# Fitting a nanobody to a helical face of a Haloferax DUSAM protein

How can a binder cover exposed hydrophobic side chains without stranding the charged groups between them? Burying a leucine is usually favorable, but a glutamate or arginine that loses its water needs a new partner. The largely helical site on this target, a DUSAM domain-containing protein from Haloferax, presents both kinds of residue side by side.

The target sequence is: MTDAVDLPVRVRDALTAAFGDAREAIRSGDTETARECTEKASRILQHKVPPSPLKEQLKHGLAAVERTVADEPLVASEYLRLMKQLLDE

The starting binder, a nanobody (VHH) of 119 residues, is: QVQLAETGGGLVQPGGARTLSCAASESTIRFSVMGWYRQAPGKPRELVAEINRDGDTYYGDSLKGRFTISRDNAANTVNLQMNNLAPEDTALYYCNAVSRSGFDPRSYWGQGTQVTVSS

Predicted complex (target, then binder):
């Protein structure tokens, strides 16, 4: 379980879906779609997640995905896996 | 420093088969995922296959069914069996591995091995 006790289920599900969609796009080589998914996640994080250690870790992870998605797709995919794992804890 | 060395490339006839091997200089259990990418001239690099430490695999959409990835942790290798090769499979094939480290995964790449499919 995560420190997302205050996080509405719909918000957690939307972030999880966006991270999953980004991973699938990376595996298909569709960097544009992957960026759209991470931008969607970033907006959810900005507007729907209160200040918290979880929020800061997810912001770090999303920034790392943006930096790596084009040239290091397995790294970007691994960040997304770790971010999904944070939501389940 | 982790080093990855690809072998098994070369010239092959259409319809042929080939196995690529990637040898790691350190134990492969340290990697959360290993895989193969390829890049043909003038095209972006694309995922061929990946395999995680648990043996779960994923294949690029256009490659499914013809290629098989396997991981041999005792030999510190990841292998790619390629069957029914066609000219569109001509590319430089790279081994890639991503470390098992906290929230800061690192990747390592081999130099690549060329596979050329021509009659």
């Amino acid at each position: 379980m995560t420190d997302a006790v205050d996080l509405p289920v719909r918000v957690r599900d939307a972030l999880t879906a966006a991270f999953g969609d980004a991973r699938e796009a990376i595996r298909s080589g569709d960097t544009e779609t992957a960026r759209e998914c991470t931008e969607k996640a970033s907006r959810i994080l900005q507007h729907k997640v209160p200040p918290s250690p979880l929020k800061e870790q997810l912001k770090h992870g999303l920034a790392a995905v943006e930096r790596t998605v084009a040239d290091e797709p397995l790294v970007a995919s691994e960040y997304l896996r770790l971010m999904k794992q944070l939501l389940d804890e | 420093q982790v080093q990855l060395a690809e072998t098994g490339g070369g010239l092959v006839q259409p319809g042929g088969a080939r196995t690529l091997s990637c040898a790691a200089s350190e134990s492969t259990i340290r990697f959360s995922v290993m895989g193969w990418y390829r890049q043909a001239p003038g095209k972006p690099r694309e995922l061929v296959a990946e395999i995680n430490r648990d043996g779960d695999t994923y294949y690029g959409d256009s490659l499914k069914g013809r290629f098989t990835i396997s991981r041999d942790n005792a030999a510190n290798t990841v292998n790619l069996q390629m069957n029914n090769l066609a000219p569109e499979d001509t590319a430089l094939y790279y081994c890639n591995a991503v470390s098992r480290s906290g929230f800061d995964p690192r990747s390592y790449w081999g130099q690549g091995t060329q596979v050329t499919v021509s009659s």

Every structure and binding outcome described here is computed, not measured. Residues are numbered sequentially along each chain, without an antibody numbering scheme.

In the starting model, the binder's CDR2 loop meets target R27, while residues from all three CDR loops and the framework surround target L74. CDR3 extends across target Y79 and L82. Each variant makes one replacement in the working design, meaning the best design so far, and is compared with it.

## Around target R27 and L74

Binder Y58, in CDR2, rests against target R27. Does the Y58K variant show enhanced predicted affinity over the working design?

Prediction: No, diminished, so Y58 stays. The lysine still touches target R27 but brings two positive charges together, and binder S107 and W109 lose their hydrogen bonds to target E72. Both repulsion and the loss of the aromatic ring may contribute.

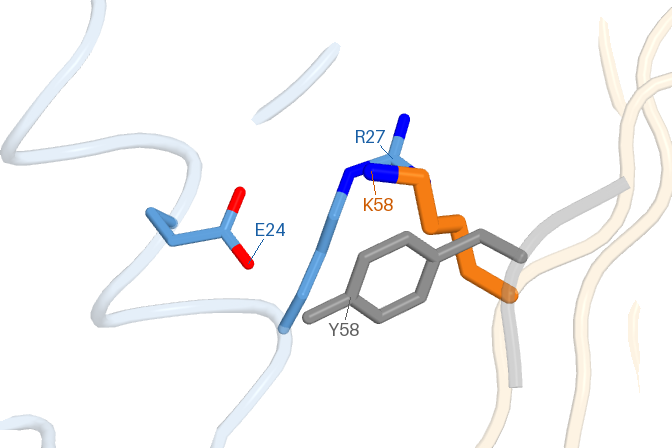
Y58K is shown with target E24 and R27, with the old side chain in gray, the new one in orange and target residues in blue. Dashes in these pictures mark polar contacts in a single prediction; some don't hold up in repeat predictions, and the text doesn't count them.

Binder N96, in CDR3, touches target L74. How would N96L change the binder's engagement with the target?

Prediction: It weakens engagement, and N96 is kept. Leucine still reaches target L74, but binder V33 and E50 no longer do, and binder W109 loses its hydrogen bond to target E72. Although leucine seems a natural partner for leucine, its bulk probably disturbs the neighbors sharing that surface.

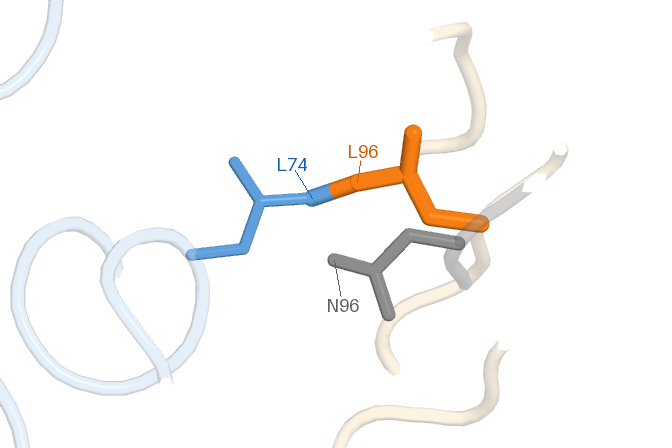
N96L is shown beside target L74.

Binder D56, in CDR2, has no consistent contact with the target. How does D56S rate as a modification to binding?

Prediction: Beneficial, most likely, and D56S joins the working design. Serine makes no consistent contact either, although binder D61 gains a hydrogen bond to target S28. The effect appears indirect, since contacts at position 56 do not explain it.

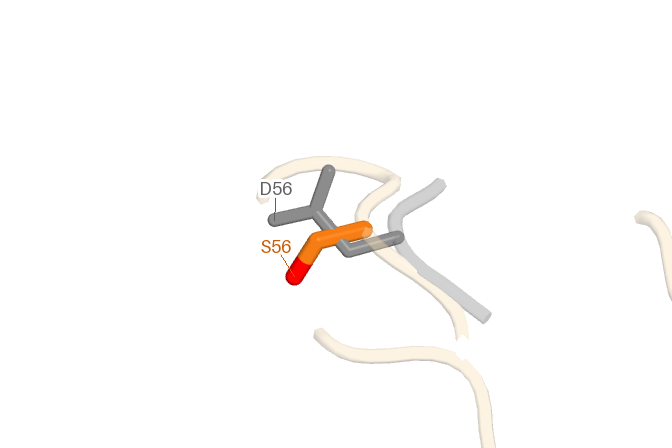
D56S is shown with no target residue near enough to be drawn.

## The CDR3 loop and the CDR2 flank

Binder F103, in CDR3, nestles among target H60, G61, Y79, L82, M83 and L86. Is F103Y something I'd regret ordering, as far as binding goes?

Prediction: Probably; modelled binding gets worse, so F103 stays. Of those partners, tyrosine keeps only L82 and L86. Its hydroxyl is costly to bury without a hydrogen-bond partner, which may stop the ring from settling into this largely nonpolar patch.

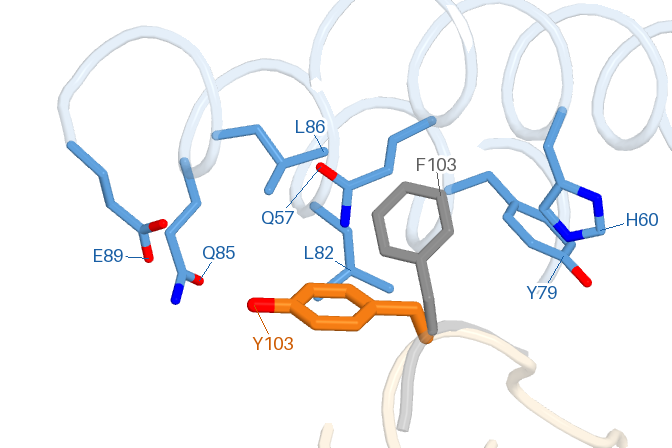
F103Y is shown among target residues including H60, Y79, L82 and L86.

Binder Y58 lays its aromatic side chain against target R27. Is the Y58L variant expected to have higher affinity than the working design?

Prediction: No, greatly diminished, and the replacement is dropped. The binder can no longer be placed on the target with confidence, so its contacts cannot be read. Hydrophobicity alone seems a poor substitute for a flat ring, which can stack against an arginine's guanidinium group.

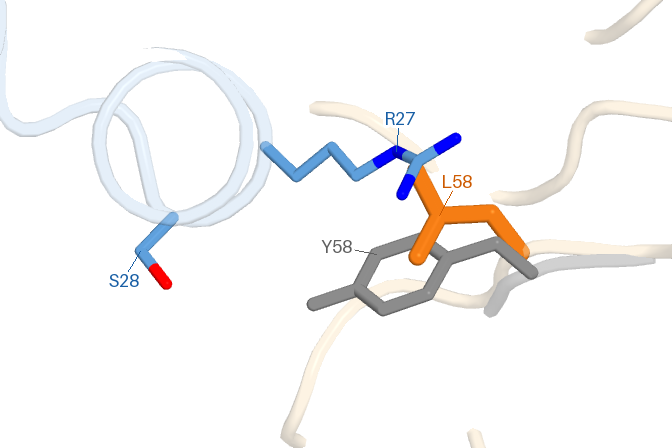
Y58L is laid onto the earlier design's pose, beside target R27 and S28.

In the working design, binder D104 of CDR3 forms hydrogen bonds with target H60 and Y79. What would D104S do to engagement with the target?

Prediction: It leaves engagement about the same, and D104 is retained. Serine only grazes target Y79, and binder E50 loses some packing against target R27. The aspartate's hydrogen bonds apparently add little, perhaps because water satisfies the same groups nearly as well.

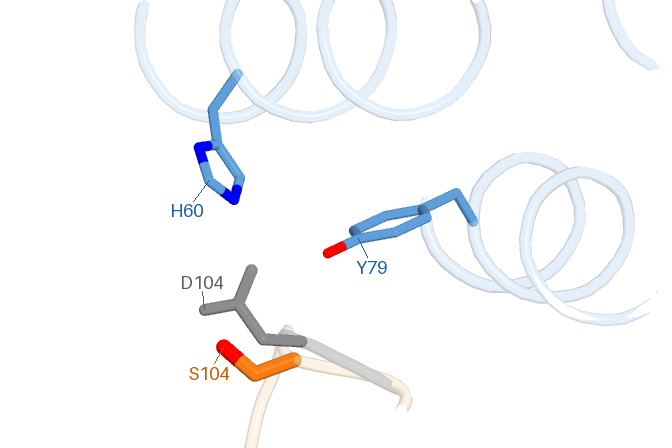
D104S is shown with target H60 and Y79.

D104P exchanges that same binder aspartate, the partner of target H60 and Y79, for proline. How does it rate for binding?

Prediction: Very harmful, most likely, so D104 remains. No reliable arrangement of the complex emerges. Because serine gives up the same hydrogen bonds at little cost, the likelier cause is the backbone: proline removes an amide hydrogen and restricts the shapes CDR3 can take.

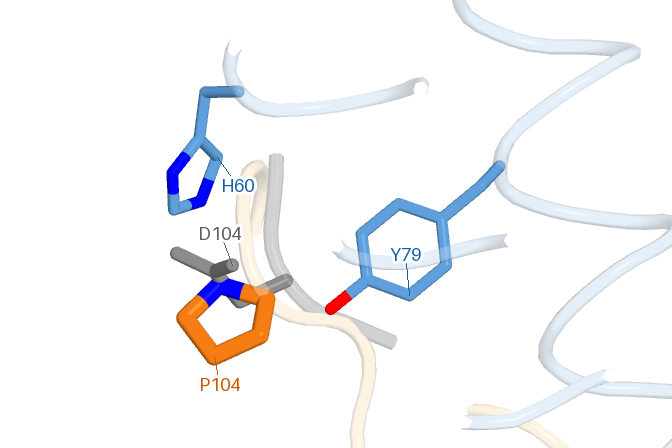
D104P is shown with target H60 and Y79.

## The CDR1 and CDR2 surface

Binder G35, in CDR1, just brushes target L74. With binding in mind, would I regret ordering G35S?

Prediction: Probably; computed binding declines, and G35 is kept. Serine finds no lasting contact. Binder V33 comes away from target L74, binder Y37 from target P73, and binder R45 loses its hydrogen bond to the backbone of target D71. Even a small side chain here may crowd the surrounding residues.

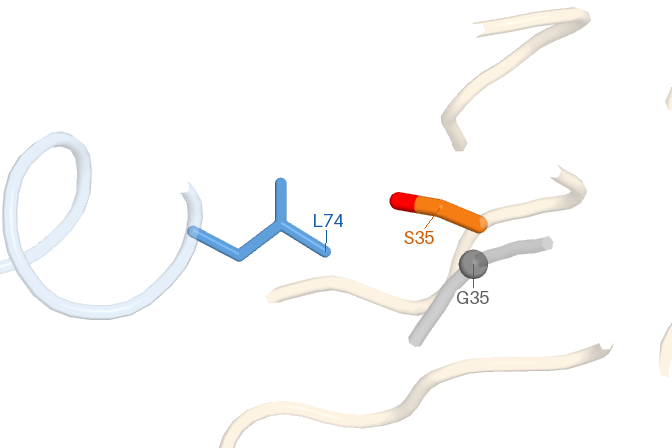
G35S is shown near target L74.

Y58Q puts a neutral amide where the binder's tyrosine meets target R27. Does this variant show enhanced predicted affinity?

Prediction: No, sharply diminished, so the tyrosine stays. The model offers no trustworthy binding position. Glutamine can form hydrogen bonds, but that ability does not seem to make up for the ring.

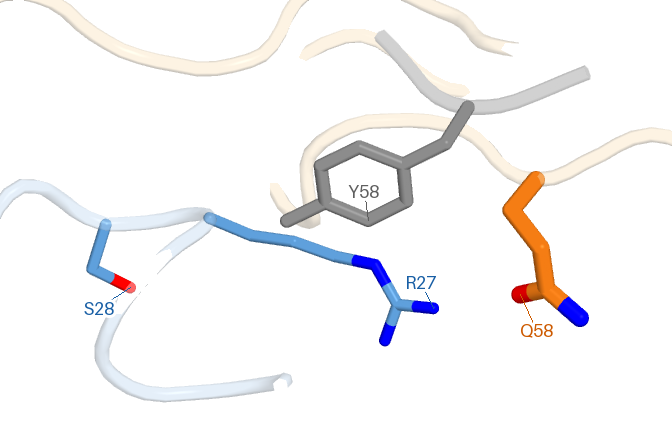
Y58Q is shown with target R27 and S28.

Y58E gives the binder a negative charge in place of the tyrosine touching target R27. How would it change engagement?

Prediction: It weakens engagement greatly and is set aside. A salt bridge looks plausible on paper, yet the binder's placement becomes uncertain. With positive, negative, neutral polar and aliphatic replacements all falling short, the simplest inference is that this position depends on tyrosine's aromatic face.

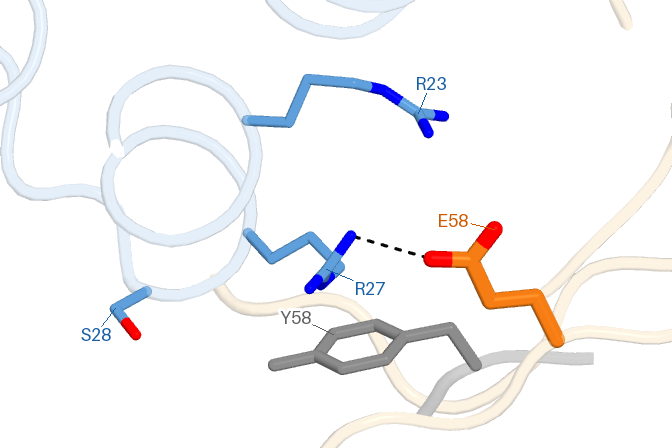
Y58E is shown with target R23, R27 and S28.

Binder R53, in CDR2, has no regular partner on the target. How does R53Y rate as a modification to binding?

Prediction: Beneficial, most likely, and it is carried forward with D56S. Tyrosine lies against target R81, and binder V33 gains contact with target E78. In exchange, binder S32 and D61 lose their hydrogen bonds to target E78 and S28, respectively, and binder F103 loses contact with target Y79. The gain plausibly comes from offering R81 a ring in place of another positive charge.

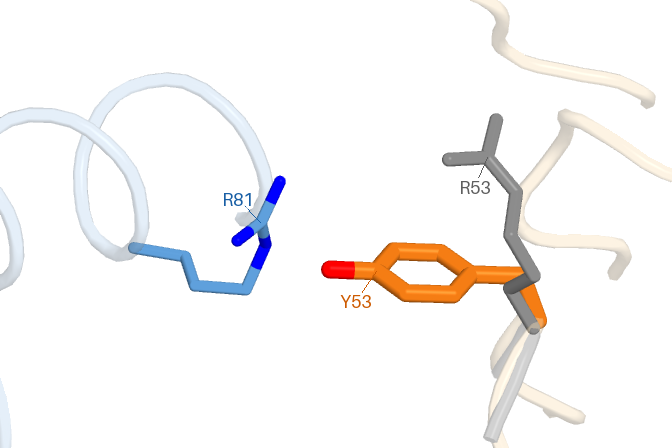
R53Y is shown beside target R81.

## CDR3 along the target helix

Binder P105, in CDR3, sits against target E78, Y79 and L82. Is P105L a replacement I'd regret ordering?

Prediction: No, it improves modelled binding and enters the working design. Leucine keeps those partners, adds target V75 and forms a backbone hydrogen bond to target Y79. Binder S32 regains its bond to target E78, and binder Y37 gains packing and a hydrogen bond at target L74. Some contacts lapse, including the bond from binder D104 to target Y79. Leucine's longer reach and its free backbone amide may both help.

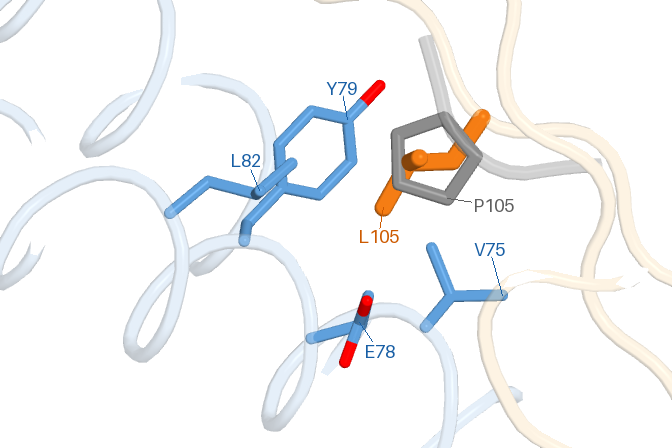
P105L is shown with target V75, E78, Y79 and L82.

Binder L105 now covers target V75, E78, Y79 and L82. Does the L105K variant show enhanced predicted affinity over the working design?

Prediction: No, much diminished, so L105 stays. Lysine keeps the backbone hydrogen bond and the contact with target Y79 but loses the other partners. Binder R100 also leaves target L82, and binder F103 loses its backbone bond to target H60. The bond to Y79 is evidently not enough, and the patch seems to prefer nonpolar bulk despite the charge on target E78.

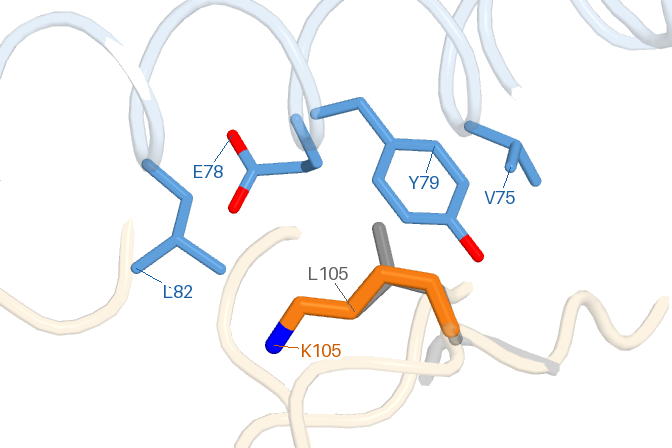
L105K is shown with target V75, E78, Y79 and L82.

Binder R100, in CDR3, touches target L82 and lies near the like charge of target R81. How would R100K alter engagement?

Prediction: It leaves engagement essentially unchanged, and R100 is retained. Lysine still touches L82 and avoids the close approach to R81. That repulsion may be mild, with either side chain's hydrocarbon stem serving against the leucine.

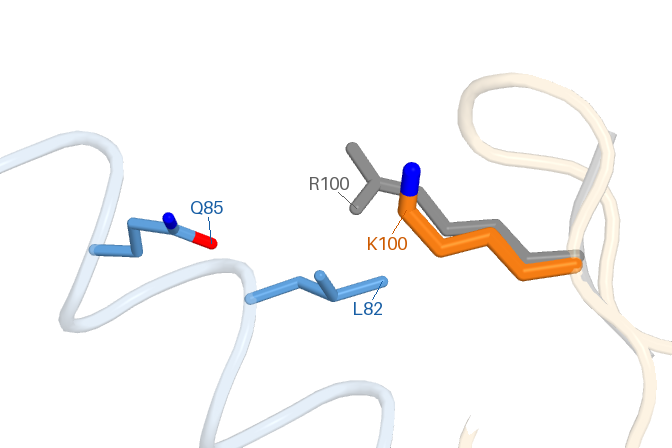
R100K is shown with target L82 and Q85.

## The binder residues encircling target L74

Binder E50, in CDR2, forms a salt bridge with target R27 and touches target L74. How does E50Q rate for binding?

Prediction: Very harmful, most likely, so E50 is kept. Glutamine holds on to L74, but the salt bridge is gone. Binder L47 shifts from target R27 to L74, and binder F103 and L105 lose their backbone hydrogen bonds, although binder Y58 gains a bond to the backbone of target R27. Since glutamine is close to glutamate in size, the missing charge is the probable cause.

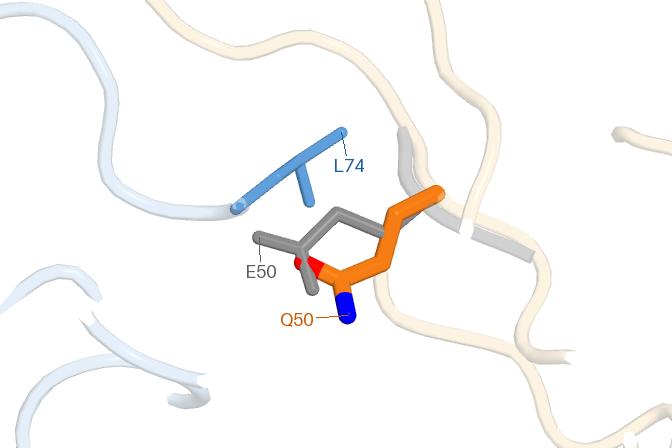
E50Q is shown near target L74, with the old binder laid onto the new pose.

Binder V98, in CDR3, presses against target L74 and V75. Would I regret ordering V98T?

Prediction: Probably; expected binding gets far worse, and V98 stays. The complex is too uncertain for contacts to be assigned. Threonine has nearly the shape of valine, which suggests that the trouble is a hydroxyl replacing a methyl against two nonpolar side chains.

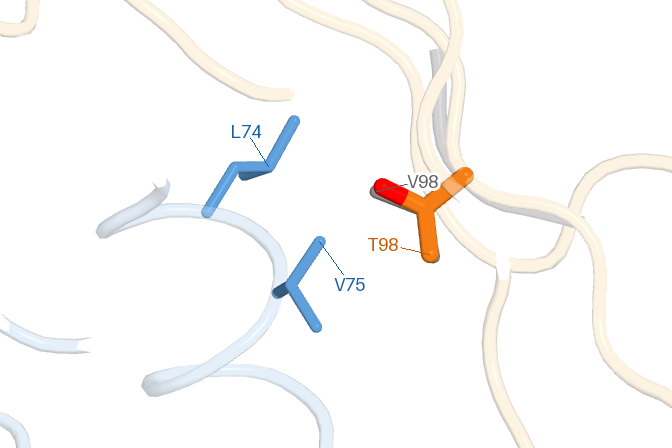
V98T is shown with target L74 and V75.

E50D shortens the binder's acidic side chain that pairs with target R27 and touches target L74. Is this variant expected to show enhanced affinity?

Prediction: No, diminished, so glutamate remains. Aspartate preserves both interactions, and the contacts alone do not explain the decline. Its shorter reach may give a poorer salt-bridge geometry. The penalty is smaller than for E50Q, consistent with charge mattering more than length.

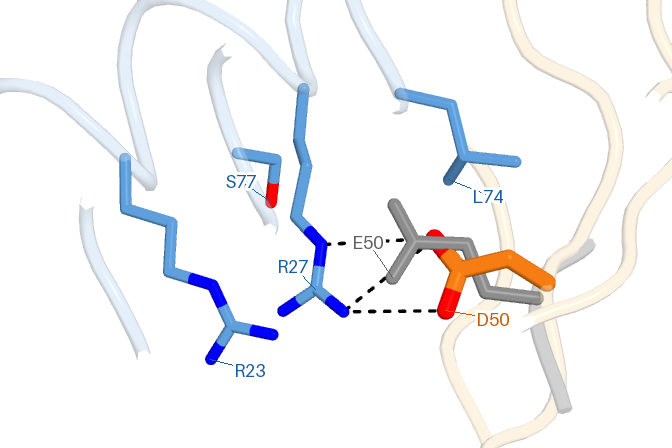
E50D is shown with target R23, R27, L74 and S77.

Binder M34, in CDR1, makes only glancing contact with target L74. How would M34F change engagement?

Prediction: It leaves engagement about the same, and M34 is kept. Phenylalanine's contact is just as faint. This position usually points into a nanobody's own core, which may be why the interface hardly responds.

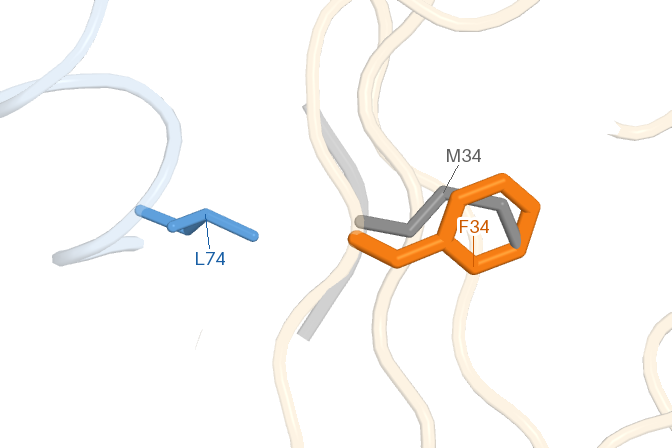
M34F is shown near target L74.

## The interface as a whole

The best design combines D56S, R53Y and P105L. It is predicted to bind far better than the starting nanobody, and its interface is modelled with confidence.

Its sequence is: QVQLAETGGGLVQPGGARTLSCAASESTIRFSVMGWYRQAPGKPRELVAEINYDGSTYYGDSLKGRFTISRDNAANTVNLQMNNLAPEDTALYYCNAVSRSGFDLRSYWGQGTQVTVSS

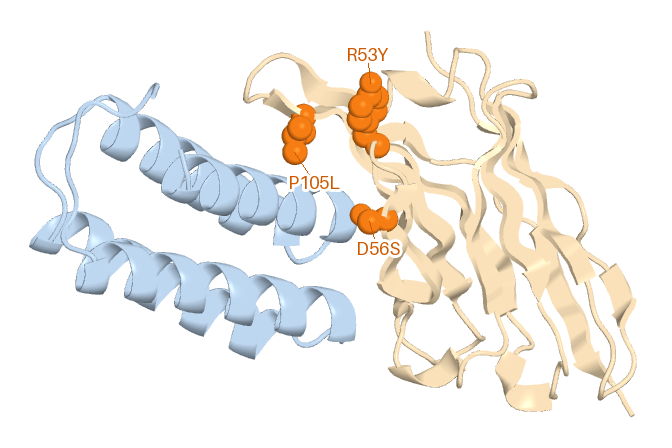
The final complex is shown with the target in pale blue, the binder in pale orange and the side chains changed by R53Y, D56S and P105L as orange spheres.

The predictions favor a close nonpolar fit over the target's hydrophobic residues: binder V98 against L74 and V75, binder L105 across V75, Y79 and L82, and binder F103 in the patch around H60, L82 and L86. Beside target L74, they prefer binder G35 and N96 to the bulkier alternatives tried. Binder R45, S107 and W109 add hydrogen bonds at target D71 and E72, though no variant tests their worth.

At the target's arginines, the predictions favor aromatic rings and one well-placed acid. Target R27 is best served by glutamate at binder position 50 and tyrosine at 58, and target R81 by tyrosine at 53. Serine is preferred to aspartate at binder position 56 for reasons that remain unclear, while M34F, R100K and D104S are tolerated.

The binder changes that the predictions discourage are a hydroxyl at 98 or 103, lysine at 105, proline at 104, loss of the ring at 58, and neutralizing or shortening E50.